# A minibinder against the loops of a dioxygenase ferredoxin

The binder covered a patch of loops and short strands on the ferredoxin subunit of an actinomycete bifunctional 3-phenylpropionate/cinnamic acid dioxygenase. This surface combined aromatic rings, acidic side chains and accessible backbone groups.

Target sequence: MGTGDANAHDVVLVEVGPLADLSPGHACRVETPAGPVAVFNVDGELLAIADKCTHADASLSEGYLEGHLVECPLHGSQFDLRTGEPQNFPAYAAVRCFPVHVREGIVLVEV

Starting binder, 66 residues: PPPYDYSAAEVREAIRPHIAAYFRRHPGESDAEVIRKLFEGGKRSFALRPPAEVRATIEEYVRLLR

This is the structural model for those sequences.
């Protein structure tokens, strides 16, 4: 319950929802102070990136998951979910990655 | 996922900044390796364009932006 320093270095944990509601092969989006974040379940591994494609105004949580890659549904940029780096055209800038935690069956994203 | 429809101009506009950024992230990769990797991605991204056009565009910008 800290009133912690308001500096940008403070970590905020944002509740995403129950892990049971985020099954393998699926994604969800959560609003955070850092903007919308997409959280993916890749065969039990939880990975989170900024939801907005760096190429255009599109939601990556609505994209097509292929292994550890997500394909933006608008123009087909693929992003590596572990690094945020674009893997093909047209995007050329990375998306931000966020650490994911599970506490008592609840998914949390660290922003 | 659906094939994405790009004009020739849009292909060039997508490739140029991507290659510039790619070189910043991967400065040690040879031109041949960069062309090979990016052409595989370009075949996926620009599936409705002639593959030879995509490859030639990648090769052009690799030479220009190295």
């Amino acid at each position: 319950m800290g009133t912690g320093d308001a500096n940008a270095h403070d970590v905020v944990l944002v509740e995403v929802g129950p892990l049971a509601d985020l099954s393998p092969g699926h994604a969800c989006r959560v609003e955070t102070p850092a903007g919308p974040v997409a959280v993916f379940n890749v065969d039990g591994e939880l990975l989170a990136i900024a939801d907005k494609c760096t190429h255009a105004d599109a939601s990556l949580s609505e994209g097509y998951l292929e292994g550890h890659l997500v394909e933006c549904p608008l123009h087909g940029s693929q992003f590596d979910l572990r690094t945020g780096e674009p893997q093909n055209f047209p995007a050329y800038a990375a998306v931000r990655c966020f650490p994911v935690h599970v506490r008592e069956g609840i998914v949390l994203v660290e922003v | 996922p659906p094939p994405y429809d790009y004009s020739a101009a849009e292909v060039r506009e997508a490739i140029r900044p991507h290659i510039a950024a790619y070189f910043r992230r991967h400065p040690g990769e040879s031109d041949a390796e960069v062309i090979r990797k990016l052409f595989e991605g370009g075949k996926r991204s620009f599936a409705l364009r002639p593959p030879a056009e995509v490859r030639a565009t990648i090769e052009e910008y690799v030479r220009l932006l190295r």

All structures and binding effects described here were computed rather than measured.

Initially, the binder's N-terminal loop lay against target Tyr64, Glu71 and Leu74 through Gly76. Helix 1 ran past target Glu85, Pro90 and Tyr92, helix 2 reached Glu66, Glu71 and Asn88, and all three helices met target Phe89.

## The N-terminal loop and helix 1

Trial 1 changed the binder's Tyr4 to Arg, Pro17 to Leu and Gly41 to Ala, and predicted binding was improved. Arg4 kept contact with target His75 but gave up tyrosine's other contacts, including a hydrogen bond to Glu71. Leu17 still met target Tyr92, while Ala41 sat more firmly against Asn88. Replacing proline and glycine may have steadied helices 1 and 2. This became the running best.

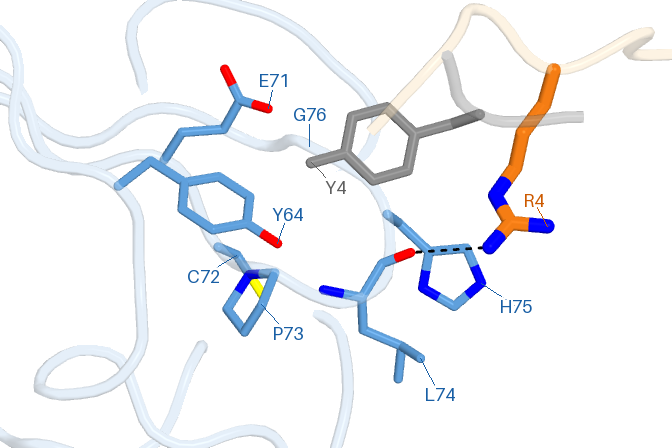
Tyr4 to Arg near target Glu71, Leu74 and His75, with the old side chain gray, the new one orange and target residues blue. Throughout, dashed lines are the polar contacts of just the one model drawn; some don't hold up in repeat predictions, and the text doesn't count them.

Trial 2, Ala14 to Ile and Leu38 to Gly, was predicted to weaken binding greatly. Ala14 had rested against target Pro90 and Leu38, in helix 2, against Phe89. The variant could not be placed reliably. Isoleucine may have crowded the proline, or glycine loosened the helix.

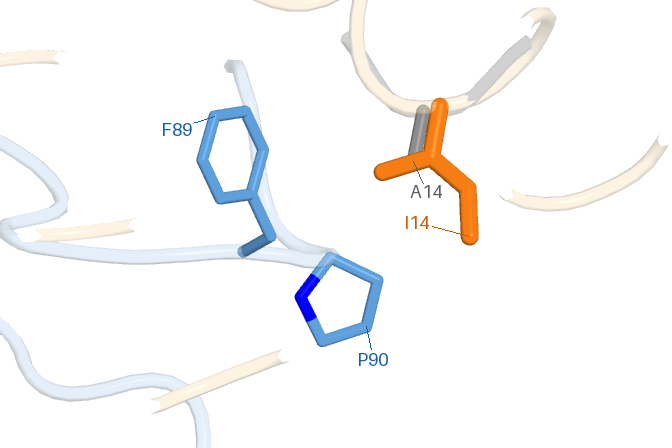
Ala14 to Ile beside target Phe89 and Pro90.

Trial 3 combined His18 to Tyr, Ala21 to Ile and Arg25 to Asn, and was expected to reduce affinity sharply. Tyr18 exchanged histidine's hydrogen bonds to the target backbone at Asn88 and Ala91 for one at Pro86. Ile21 retained target Tyr92, but the short, neutral Asn25 lost the salt bridge to Glu85 and the bond to Tyr92's backbone. These polar losses along helix 1 were a plausible cause.

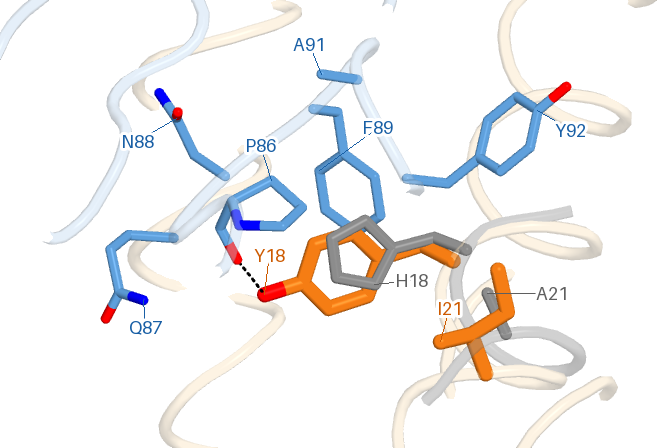
His18 to Tyr and Ala21 to Ile near target Pro86, Phe89 and Tyr92.

In trial 4, Arg4 to Lys, Ala14 to Gln and Ile15 to Met left predicted binding much reduced. The original residues had touched target His75, Pro90 and Phe89, respectively. No dependable complex emerged, though crowding by the longer glutamine was one possibility.

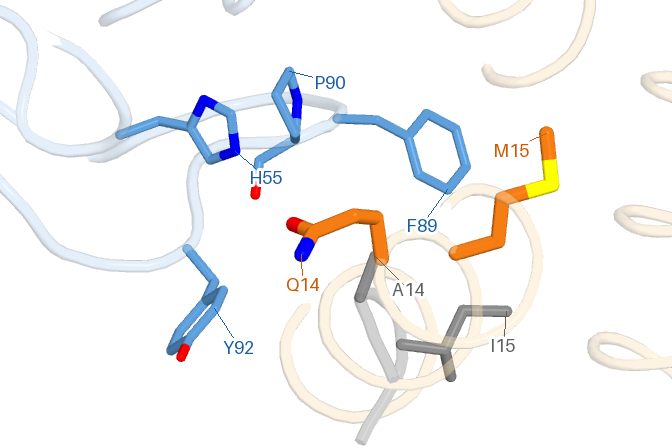
Ala14 to Gln and Ile15 to Met near target Phe89 and Pro90.

## Helices 2 and 3 and the interface rim

Trial 5 introduced Glu40 to Lys, Val54 to Ile and Tyr61 to Met, which together were expected to enhance affinity. None of these positions in helices 2 and 3 consistently touched the target, before or after, so contacts did not explain the gain. Better internal packing, or a charge better suited to an acidic target, may have contributed. All three were carried forward.

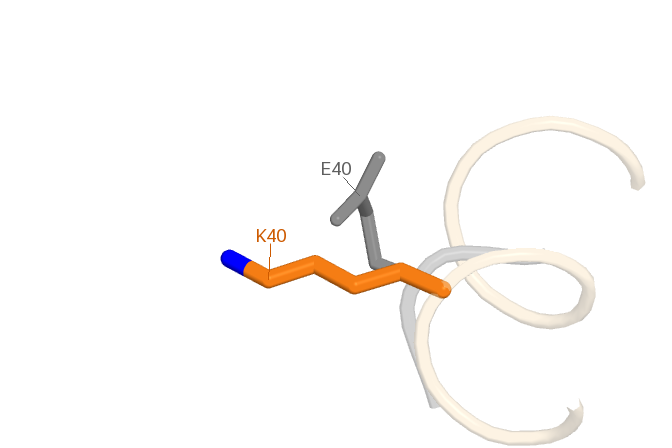
Glu40 to Lys, with no target residue close enough to draw.

With Pro1 to Glu and Leu38 to Asn in trial 6, predicted binding fell steeply. Pro1 had lain against target Tyr64, Glu71, His75 and Gly76, and Leu38 against Phe89. The binding mode became uncertain. Glutamate might have been repelled by target Glu71, and asparagine was a poor chemical match for a phenyl ring.

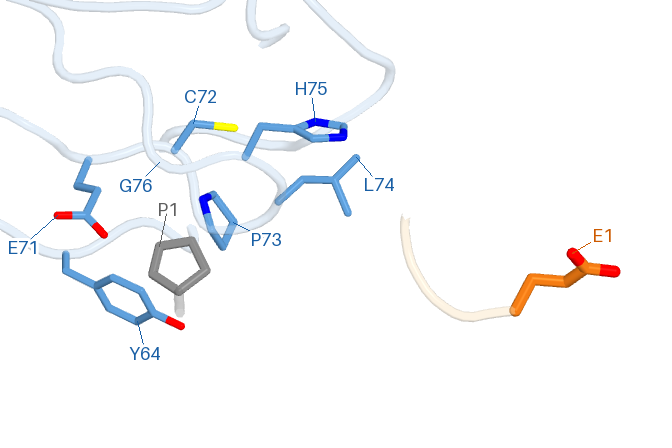
Pro1 to Glu near target Tyr64 and Glu71, overlaid on the earlier design's pose.

Trial 7 made Arg4 to Tyr, Leu17 to Ile and His26 to Gln, and was predicted to weaken binding severely. Arg4 had been hydrogen bonding to target His75 and the Leu74 backbone, Leu17 touching Tyr92, and His26, just past helix 1, bonding to Glu85. The modelled complex was too doubtful to show which change mattered.

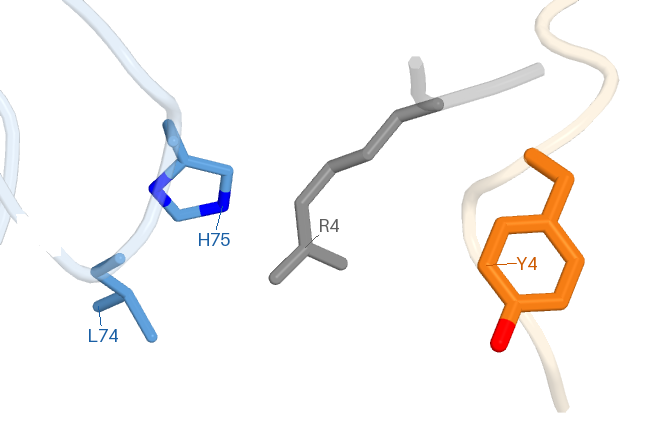
Arg4 to Tyr beside target Leu74 and His75, overlaid on the earlier design's pose.

Arg24 to Glu, Leu38 to Met and Lys43 to Leu, in trial 8, were predicted to strengthen binding. Positions 24 and 43, in helices 1 and 2, had no lasting target contact in either form, and Met38 only grazed target Phe89, which leucine had met firmly. Binder Arg44 gained contact with target Gln78, but the reason for the improvement remained unclear. The variant became the running best.

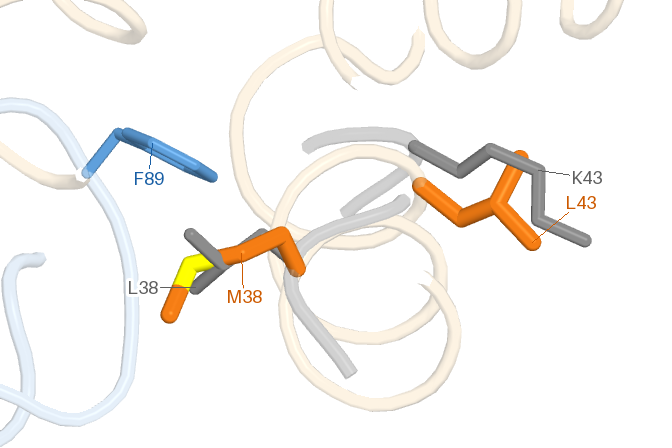
Leu38 to Met and Lys43 to Leu, with target Phe89.

## Around target Phe89 and Tyr92

Trial 9 changed Tyr6 to Trp, Arg25 to Met and Ala41 to Leu, and predicted binding was greatly reduced. Loop residue Tyr6 had only brushed target His75 and Pro90, whereas Ala41 had fitted against Asn88 and Phe89. No reliable arrangement was found. Leucine may have been too bulky there, and methionine could not replace Arg25's salt bridge to target Glu85.

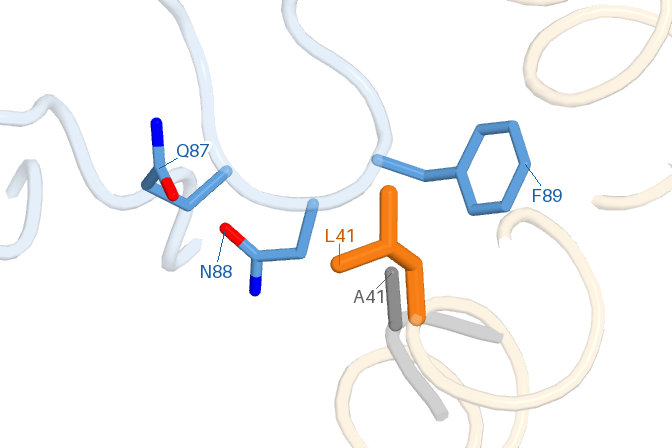
Ala41 to Leu beside target Asn88 and Phe89.

Trial 10, with Ala14 to Val, Leu17 to Ala and Arg44 to Gln, was expected to reduce affinity substantially. Ala14 had lightly touched target Phe89 and Pro90, and Leu17 had met Tyr92. Arg44 had bridged target Glu66 and Glu71 and hydrogen bonded to Gln78. The variant's placement was uncertain, but removing the charge that paired with those glutamates was a likely contributor.

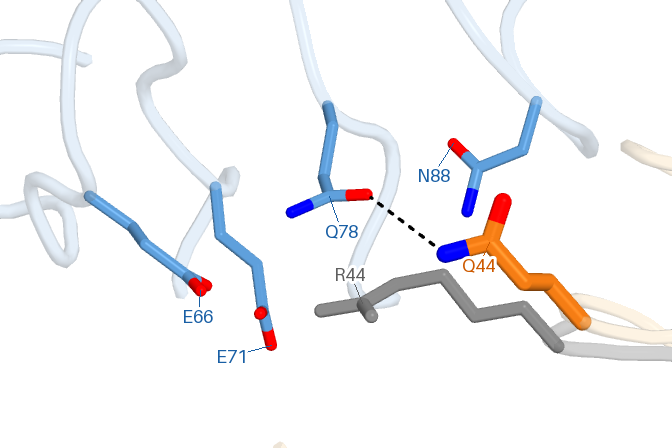
Arg44 to Gln near target Glu66, Glu71 and Gln78.

Tyr6 to Phe, Ala21 to Arg and Ser45 to Val made up trial 11, and predicted binding dropped markedly, leaving no trustworthy complex. Tyr6 had been peripheral, but Ala21 had sat against target Tyr92, where arginine might not fit. Valine also lacked the hydroxyl that suited Ser45, in helix 2, to its hydrogen bonds with target Asn88 and the Phe89 backbone.

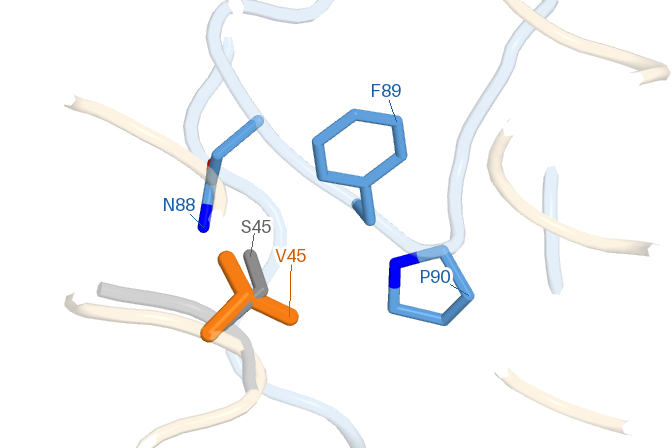
Ser45 to Val near target Asn88 and Phe89, overlaid on the earlier design's pose.

In trial 12, Leu17 to Phe, Ala21 to Glu and Met38 to Leu were predicted to weaken binding considerably. The model could not settle on a placement. Leu17 and Ala21 had shared target Tyr92, so enlarging both may have crowded it. Leucine at 38, near target Phe89, had been accommodated earlier and seemed less suspect.

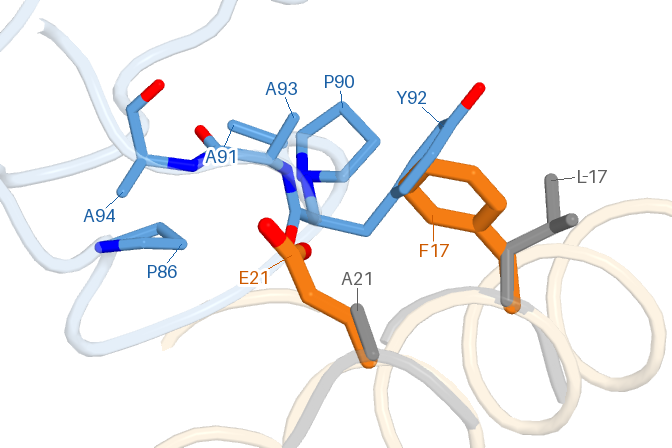
Leu17 to Phe and Ala21 to Glu around target Tyr92, overlaid on the earlier design's pose.

## Polar contacts and their neighbors

Trial 13 brought Arg4 to Asp, His26 to Gln and Met38 to Leu, and was expected to reduce affinity heavily. Arg4 had hydrogen bonded to target His75 and His26 to Glu85, while Met38 had skimmed Phe89. Without a credible complex the cause stayed open, though His26 to Gln had also featured in trial 7.

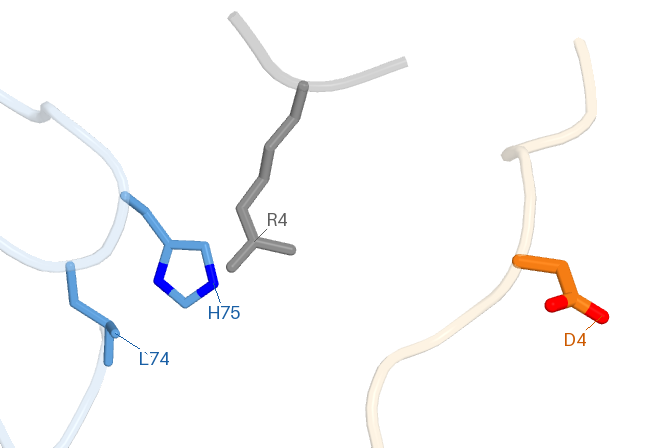
Arg4 to Asp beside target Leu74 and His75, overlaid on the earlier design's pose.

For trial 14, Ile15 to Lys, Arg25 to Met and Met38 to Gln, predicted binding was again far weaker, with no well-defined arrangement. Nonpolar residues beside target Phe89 became polar, and position 25 lost the group that had bonded to target Glu85 and the Tyr92 backbone. Either effect could have been responsible.

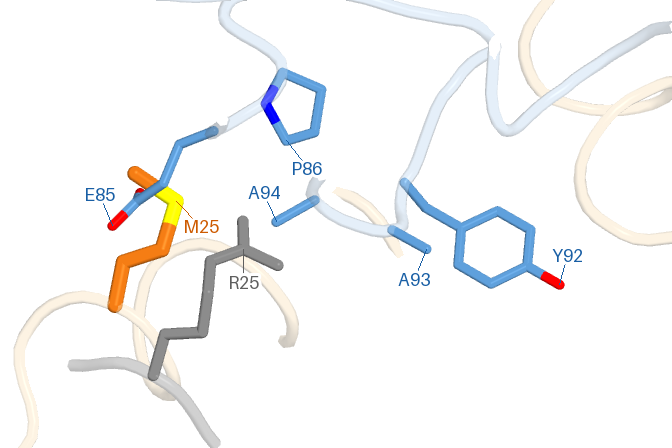
Arg25 to Met near target Glu85 and Tyr92, overlaid on the earlier design's pose.

Leu17 to Tyr, Ala21 to Ile and Ala41 to Thr, in trial 15, were predicted to weaken binding greatly. The first two positions had faced target Tyr92, and the third Asn88 and Phe89. All three side chains grew, suggesting crowding, although the complex was too uncertain to confirm it.

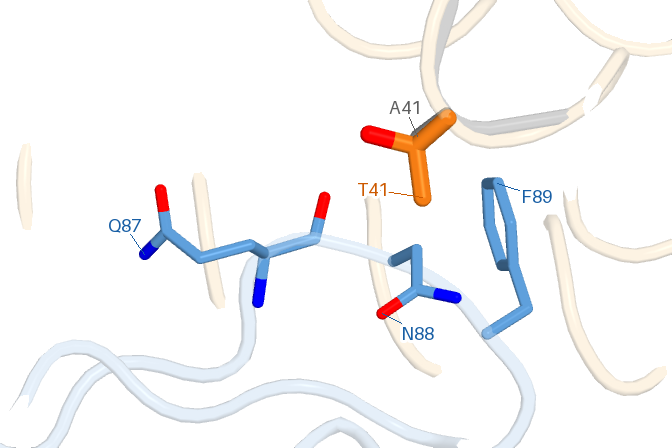
Ala41 to Thr beside target Asn88 and Phe89, overlaid on the earlier design's pose.

Trial 16 paired Tyr22 to Trp with Arg44 to Thr, and predicted binding was strongly reduced. Trp22, in helix 1, made fuller contact with target Glu85 than tyrosine had. Thr44, however, merely brushed target Asn88, losing the salt bridges to Glu66 and Glu71 and the bond to Gln78. That loss probably dominated.

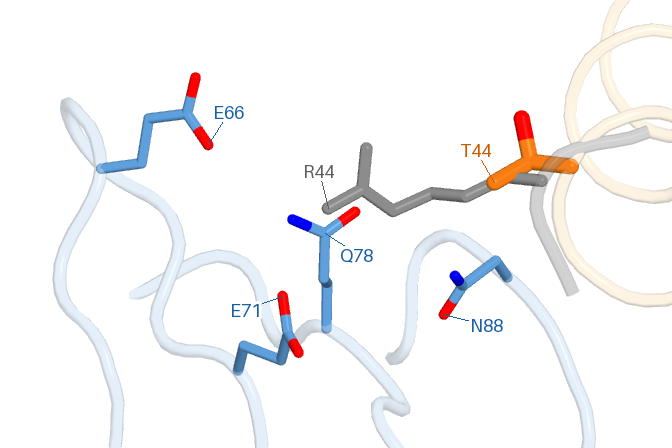
Arg44 to Thr near target Glu66, Glu71, Gln78 and Asn88.

Trial 17, Arg4 to Ile and Ile15 to Ser, was expected to enhance affinity. Ile4 stayed against target His75 without arginine's hydrogen bond, and Ser15 made only slight contact with Phe89, which isoleucine had met squarely. These thinner contacts did not explain the gain. Both substitutions were kept.

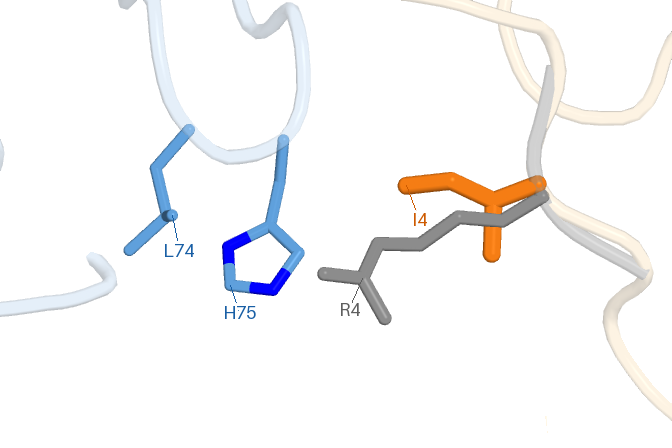
Arg4 to Ile beside target Leu74 and His75.

## The interface as a whole

The best design carried the substitutions of trials 1, 5, 8 and 17. Its interface was modelled with confidence, and its predicted binding was far stronger than the starting binder's.

Final sequence: PPPIDYSAAEVREASRLHIAAYFERHPGESDAEVIRKMFKAGLRSFALRPPAEIRATIEEMVRLLR

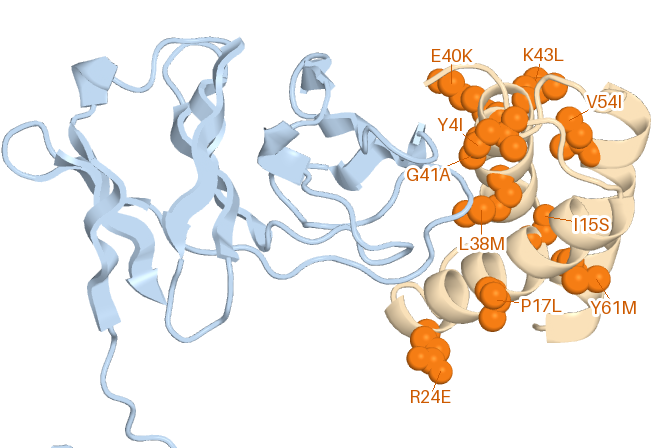
The final complex, target pale blue and binder pale orange, with side chains that differ from the start as orange spheres.

Because substitutions came in groups, individual preferences remained inferences. The predictions favored long, positive side chains facing the target's acids: binder Arg44 at Glu66 and Glu71, and Arg25 at Glu85. They also favored keeping the hydrogen bonds of binder His18 to the target's Ala91 backbone, His26 to Glu85, and Ser45 to Asn88 and the Phe89 backbone.

Nonpolar contacts completed the site, with binder Met38 and Phe46 against target Phe89, Leu17 against Tyr92, and Pro1 along Glu71 through Gly76. Position 4 accommodated Arg or Ile, and position 15 did not need a large hydrophobic residue. The predictions argued against neutralizing either arginine, placing Gly, Asn or Gln at 38, or enlarging the alanines at 14, 21 and 41, where the target's loop appeared to leave little room.